Target, a WYL domain-containing protein from Bacillota: MPVNINFFRRSLCKNIFNAHQARWIRERTWHHSQQIEENPDGSLILTLKVSSLDAVKRWVMSFGAHAEVLSPPELQKEIKSDLQKMLQFYSN

Starting minibinder: MITLTFGDKESIVREDDSSLEAIREIARAYQKAHELRRELAREAARRRARAEGRPLKPLEEEEVLEEVEEIFAAQLRAAIRRFLRERAAQ

Predicted complex (target, then binder):
């Protein structure tokens, strides 16, 4: 039975920015591992390879509705949970 | 078959698992020191930003961890390879 043990793991984190935000995102190097894919509609996908998702979560959420995490699923779930709680603060 | 992965470093592949628990113990010892080194590197980044009179850049703490992670992966891989060579010589 195969056994795979990863002693140091980096996660690929894919984020898509709408056309409005993409103009600002491409102007800076946010992380040395970043790779940028530009889409015809002006939106931009920025991929990071990081060992911790905590800082990436704070960073991507700072852009509000202009940014969406496409992967990994555990980061999407954390953001969804936070957004559900935040929505309660603003829902009458 | 056992595949041991160390970030971007070349993996170690083994046919048997007779040394697996010892390898895990070596990794646990290195991981503990590594967590301390990661936090010290983050703290050093925060200290540098304060000394320069500027805020931390977004993701700056994660950026400074790259070297720490590379060193850890290399050190752990070397330690495990040394252990396996010594065991094979017996």
């Amino acid at each position: 039975m195969p056994v795979n043990i990863n002693f140091f793991r980096r996660s690929l984190c894919k984020n898509i920015f709408n056309a409005h935000q993409a103009r600002w995102i491409r102007e800076r190097t946010w992380h040395h591992s970043q790779q940028i894919e530009e889409n015809p509609d002006g939106s931009l996908i920025l991929t990071l390879k990081v060992s911790s998702l905590d800082a990436v979560k704070r960073w991507v959420m700072s852009f509000g509705a202009h940014a969406e995490v496409l992967s990994p699923p555990e980061l999407q779930k954390e953001i969804k949970s936070d957004l559900q709680k935040m929505l309660q603060f603003y829902s009458n | 078959m056992i595949t041991l992965t160390f970030g971007d470093k070349e993996s170690i592949v083994r046919e048997d698992d007779s040394s697996l628990e010892a390898i895990r113990e070596i990794a646990r010892a290195y991981q503990k020191a590594h967590e301390l080194r990661r936090e010290l590197a983050r703290e050093a980044a925060r200290r540098r930003a304060r000394a320069e009179g500027r805020p931390l850049k977004p993701l700056e703490e994660e950026e400074v961890l790259e070297e720490v992670e590379e060193i850890f992966a290399a050190q752990l891989r070397a330690a495990i390879r040394r252990f396996l060579r010594e065991r094979a010589a017996q």

The structures and binding effects described here, however plausible, are computed predictions and have not been measured.

## Step 1: position 59

In the starting design, which is the first template, binder loop residue L59 nestles among the target's W30, H31, A55, V56 and W59. What happens when L changes to Y at position 59?

Result: The variant is predicted to bind more weakly, and the template stays. No reliable pose emerges, so the new contacts are unknown. The site is largely nonpolar and may have no room or hydrogen-bond partner for tyrosine's hydroxyl.

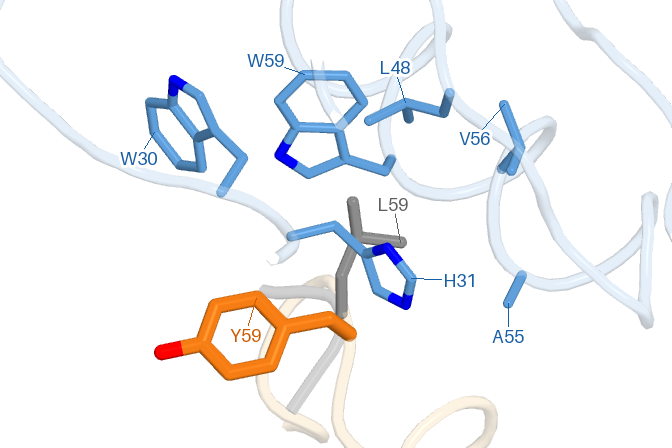
L to Y at binder position 59 near target W30, H31 and W59, with the old side chain gray, the new one orange and target residues blue. Each close-up shows one of several predicted models, with close polar atoms joined by dashes; the text goes by what most predictions agree on, which may be fewer bonds.

## Step 2: position 72

F72, in the binder's second helix, rests against target F8. How does F to Y at position 72 fare?

Result: The mutation is predicted to be harmless, but with no clear gain it is not kept. Y72 still meets target F8, and binder A73 now does too. The ring probably supplies the contact, with enough space around it for a hydroxyl.

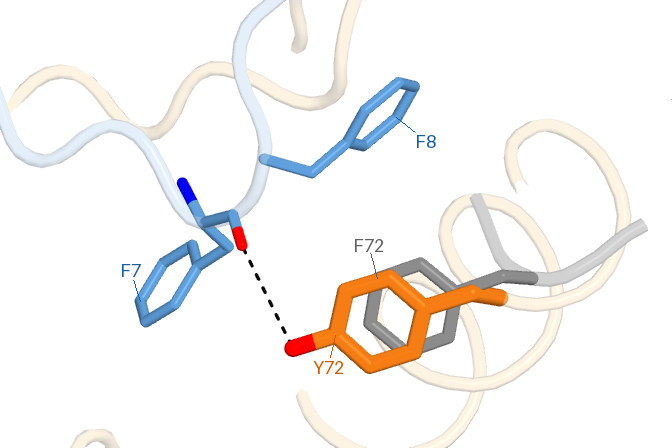
F to Y at binder position 72, with target F7 and F8.

## Step 3: positions 4 and 59

L4, in the binder's first strand, lies against target I5 and F7, while binder L59 occupies the pocket by target W30 and W59. What follows from L to V at both positions 4 and 59?

Result: This is a predicted loss, and both leucines stay. The complex cannot be modelled with confidence. Valine is nonpolar but shorter than leucine, so it may leave a gap at either site, though the two effects cannot be separated.

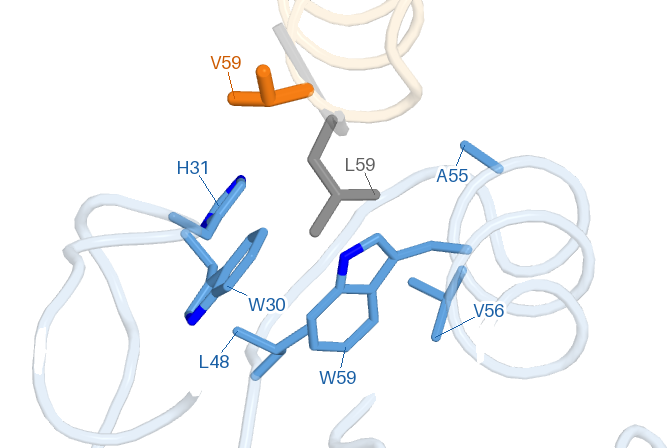
L to V at binder position 59, with target residues including W30, V56 and W59.

## Step 4: position 6

Binder F6, also in the first strand, touches target F7. What does F to R at position 6 do?

Result: Weaker binding is predicted, with no dependable pose, and the mutation is dropped. A flexible, charged side chain is probably a poor substitute for an aromatic ring beside the target's phenylalanine.

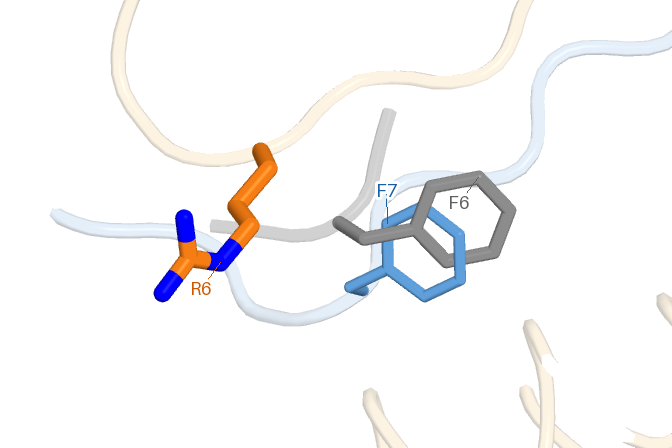
F to R at binder position 6, with target F7.

## Step 5: positions 5 and 63

Binder T5 forms backbone hydrogen bonds with target I5 and F7 and touches N6. E63, in the binder's second helix, lies against target H31 and H32 and hydrogen-bonds to the H32 backbone. What is the effect of T to D at position 5 with E to D at position 63?

Result: Predicted binding is about the same, and the template is unchanged. D5 keeps the threonine's contacts, and D63 still reaches both histidines, now also hydrogen-bonding to the H32 side chain. Binder I2 meets target I5, while binder D8 and E70 lose their salt bridges to target R10. The pair may be tolerated because the backbone pairing survives, although gains and losses could also be cancelling.

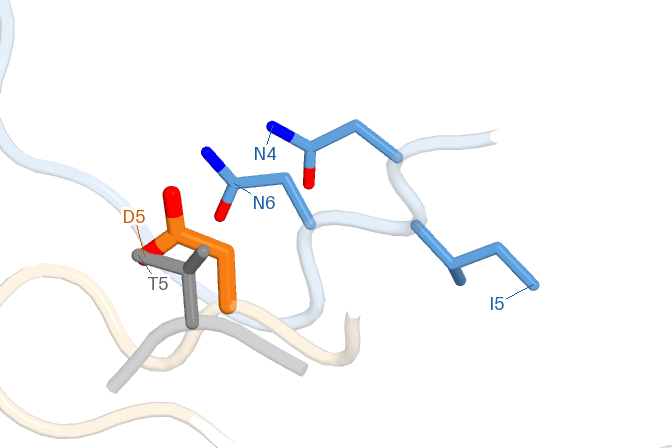
T to D at binder position 5, with target N4, I5 and N6.

## Step 6: positions 59 and 63

Binder L59 sits among the target's W30, H31, A55, V56 and W59, and binder E63 contacts target H31 and H32. How does the design respond to L to D at position 59 with E to G at position 63?

Result: The pair is predicted to be harmful and is discarded. No trustworthy pose is available. Aspartate would put a charge in a greasy pocket, while glycine removes a side chain and can loosen a helix, so either could be responsible.

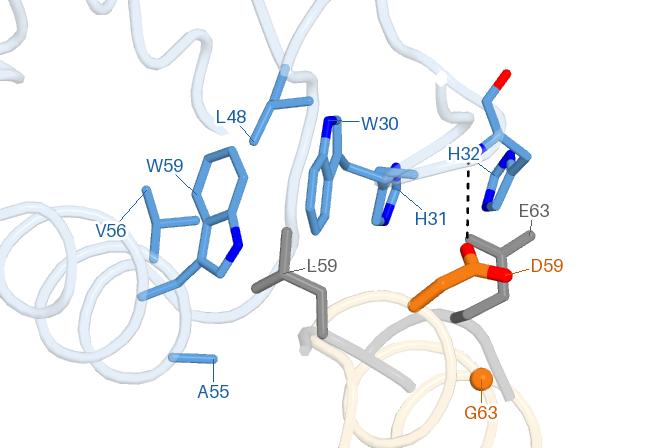
L to D at binder position 59 and E to G at position 63, with target residues including W30, H31, H32 and W59.

## Step 7: position 62

E62, in the binder's second helix, touches target S52. What comes of reversing its charge, with E to R at position 62?

Result: The design is predicted to bind more weakly, so E62 remains. Its placement on the target is too uncertain to read contacts from. One possible cause is that the long, positive side chain is repelled by target R58 nearby.

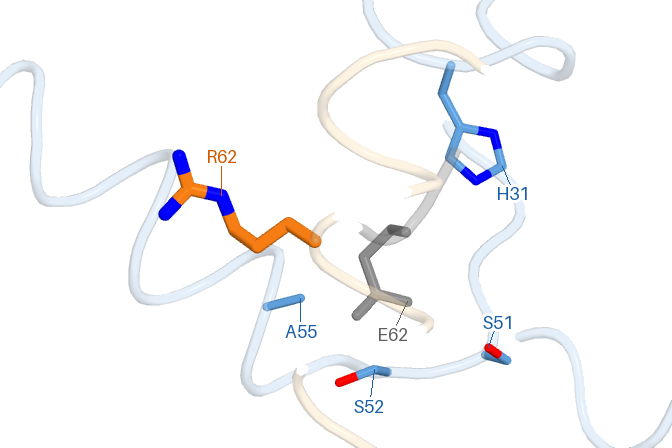
E to R at binder position 62, with target H31, S51, S52 and A55.

## Step 8: position 59

The template still has L59 in the pocket lined by target W30, H31, A55, V56 and W59. What about L to F at position 59?

Result: This variant is predicted to bind more tightly and becomes the template. F59 keeps the leucine's partners and also reaches target L48. Binder E66 trades its salt bridge to target R10 and its contact with H32 for hydrogen bonds to R10, H31 and the S51 backbone, and binder D8 loses its salt bridge to R10.

The larger ring probably fills the pocket more completely. Since tyrosine differs only by a hydroxyl and gives a predicted loss, the site seems to favor bulk without a polar tip.

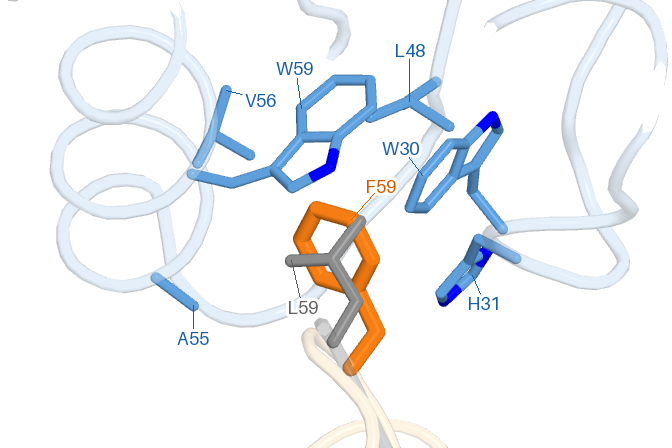
L to F at binder position 59, with target W30, H31, L48, A55, V56 and W59.

## Step 9: positions 8 and 70

In the current template, binder loop residue D8 only grazes target R10 and K49, and E70, in the second helix, makes little contact with R10. How do D to N at position 8 and E to D at position 70 fare together?

Result: They give a predicted gain, and both join the template. N8 hydrogen-bonds to target N6 through both its backbone and its side chain, and it rests against R10 and bonds to that residue's backbone. D70 forms a salt bridge with target R10, and binder Q31 comes into contact with target F8.

Asparagine's amide can donate as well as accept hydrogen bonds, and the shorter acid may sit better against the arginine. Neither mutation is tested alone, so the credit belongs to the pair.

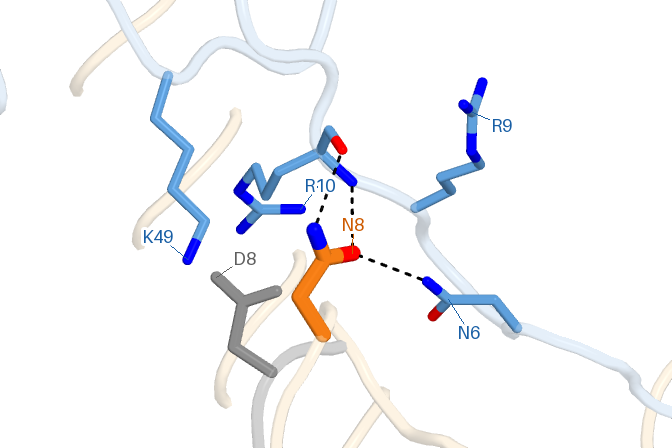
D to N at binder position 8, with target N6, R9, R10 and K49.

## Step 10: positions 5 and 8

Binder T5 pairs with the backbone of target I5 and F7 and touches N6, while binder N8 bonds to target N6 and R10. What happens with T to S at position 5 and N to Q at position 8?

Result: The predicted loss is large, and neither mutation is kept. S5 retains the threonine's contacts, but Q8 leaves target N6 and R10 and hydrogen-bonds to K49. Binder Q31 loses target F8, and a salt bridge that binder E62 makes with target R58 in the template disappears. Glutamine may be too long for the asparagine's network, though serine's weaker preference for strands could also contribute.

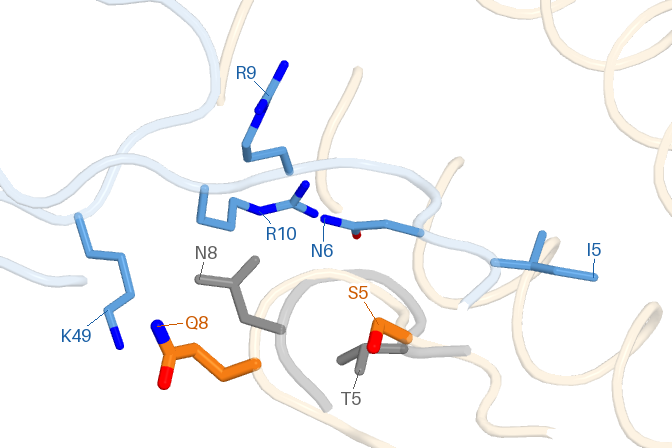
T to S at binder position 5 and N to Q at position 8, with target I5, N6, R9, R10 and K49.

## Step 11: position 6

The ring of binder F6 lies against target F7. How does F to M at position 6 affect the design?

Result: Much weaker binding is predicted, so the template stands. M6 still touches target F7, but binder L4 no longer does, and binder N8 loses its hydrogen bonds to target N6. New contacts from binder M1, T3 and G7 to target P2, N4 and F8, respectively, do not appear to compensate. Since arginine also fares poorly here, the rigid ring may be what holds the neighboring residues in place.

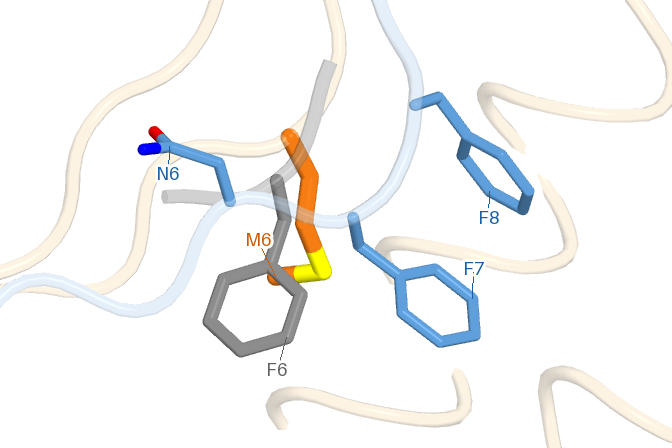
F to M at binder position 6, with target N6, F7 and F8.

## Step 12: position 3

T3, in the binder's first strand, pairs with the backbone of target V3 and I5 and hydrogen-bonds to N4. What is the effect of T to Q at position 3?

Result: The mutation is predicted to be harmful and is set aside. Q3 preserves the backbone pairing but lacks the hydrogen bond to target N4. Threonine's short, branched side chain probably both favors the strand and holds its hydroxyl at a suitable distance.

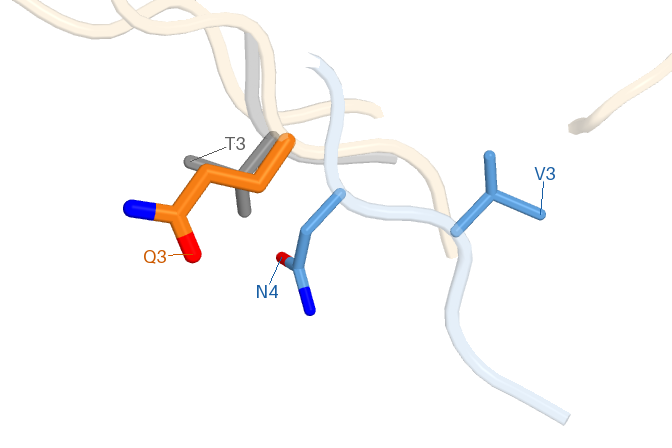
T to Q at binder position 3, with target V3 and N4.

## Step 13: position 62

In this template, binder E62 touches target A55 and forms a salt bridge with R58. What follows from E to D at position 62?

Result: The variant is predicted to bind more weakly, and glutamate stays. D62 merely brushes target V50, S51, S52 and A55, and the salt bridge is gone. Taken with the arginine variant, this suggests that the position needs both a negative charge and enough reach.

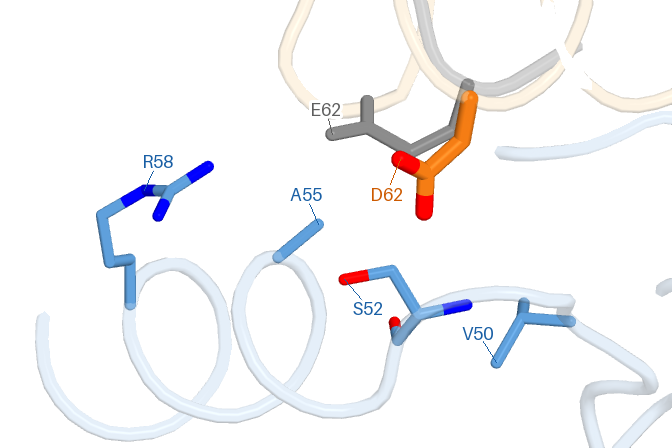
E to D at binder position 62, with target V50, S52, A55 and R58.

## Step 14: position 4

Binder L4 sits against target I5 and F7. What does L to Q at position 4 do?

Result: A large loss is predicted, with no credible pose, and L4 is retained. Glutamine is similar in size but polar, so it probably cannot replace leucine's close fit against these hydrophobic side chains.

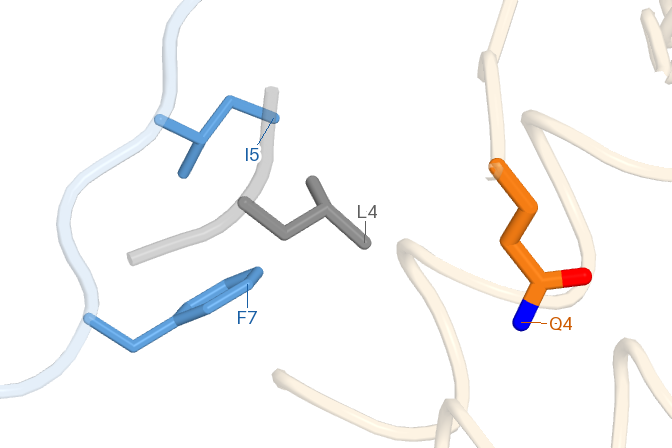
L to Q at binder position 4, overlaid on the template's pose, with target I5 and F7.

## Step 15: position 34

H34, in the binder's first helix, touches target F8 in the current template. How does H to V at position 34 fare?

Result: The mutation is predicted to be helpful and enters the template. V34 also touches target F8, so the contacts alone do not explain the gain. A compact, nonpolar side chain may suit the phenyl ring better than polar histidine does.

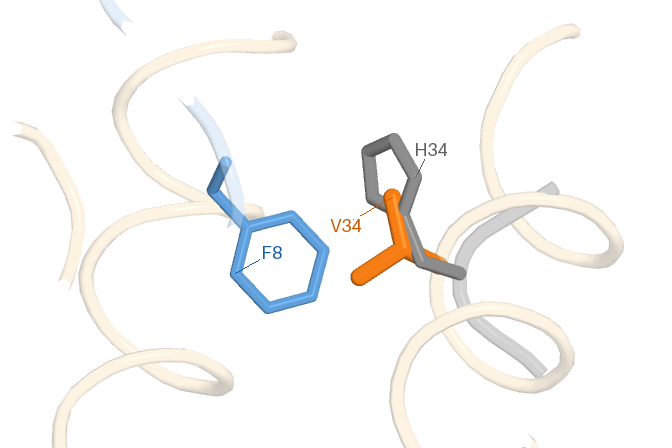
H to V at binder position 34, with target F8.

## Step 16: positions 3 and 6

Binder T3 pairs with target V3 and I5 and hydrogen-bonds to N4, and binder F6 touches target F7. With V34 in place, what comes of T to Q at position 3 plus F to M at position 6?

Result: The design is predicted to bind far more weakly, and the template holds. Q3 keeps the backbone pairing and touches target N4 without a hydrogen bond. M6 still meets target F7, and binder I2 gains target I5. As with M6 alone, binder L4 loses target F7 and binder N8 loses its bonds to N6. Each mutation gives a predicted loss separately, and neither appears to rescue the other.

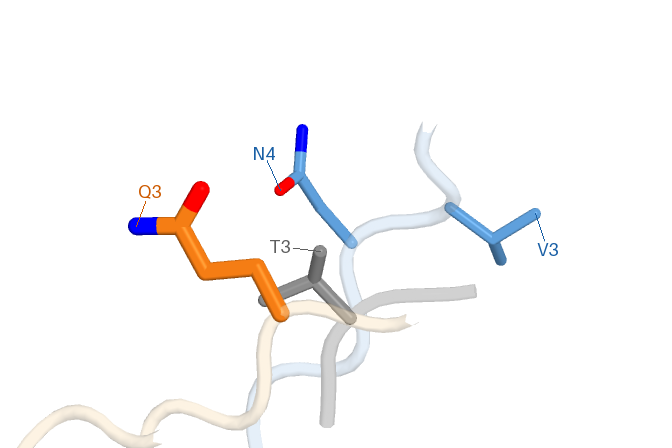
T to Q at binder position 3, with target V3 and N4.

## What this target wants from a binder

The best design carries D to N at position 8, H to V at position 34, L to F at position 59 and E to D at position 70. It is predicted to bind far more tightly than the starting design, with a confidently modelled interface.

Final sequence: MITLTFGNKESIVREDDSSLEAIREIARAYQKAVELRRELAREAARRRARAEGRPLKPFEEEEVLEEVEDIFAAQLRAAIRRFLRERAAQ

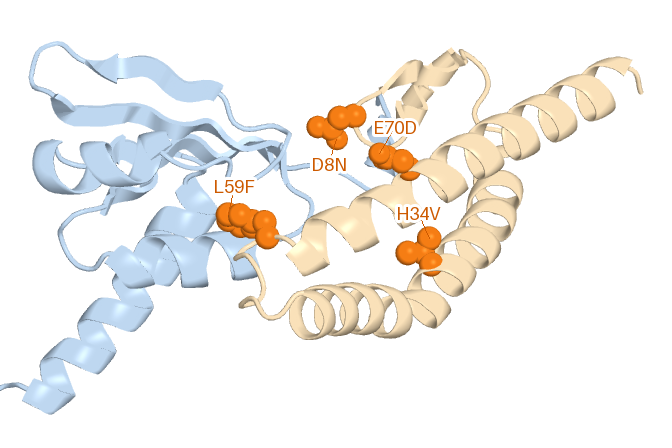
The final complex, with the target pale blue, the binder pale orange and side chains that differ from the start as orange spheres.

The predictions favor a binder strand that pairs with the target's backbone from V3 to F7. Along it, they prefer threonine at position 3 to bond with target N4, leucine at 4 against I5 and F7, and phenylalanine at 6 against F7. Target F8 is met by the binder's helices, where valine is favored over histidine at position 34 and either phenylalanine or tyrosine serves at 72. In the target's pocket around W30, L48 and W59, phenylalanine at binder position 59 is the best of the residues tried.

Among polar contacts, the predictions favor asparagine at binder position 8 together with aspartate at 70, engaging target N6 and R10. They also favor glutamate at 62, which can reach target R58, although that salt bridge is absent from the final model.

They disfavor glutamine at binder position 3 or 4, arginine or methionine at 6, tyrosine at 59, and arginine or aspartate at 62. Valine at 4 or 59, aspartate at 59, glycine at 63, serine at 5 and glutamine at 8 also call for caution, but their predicted losses come only from paired mutations.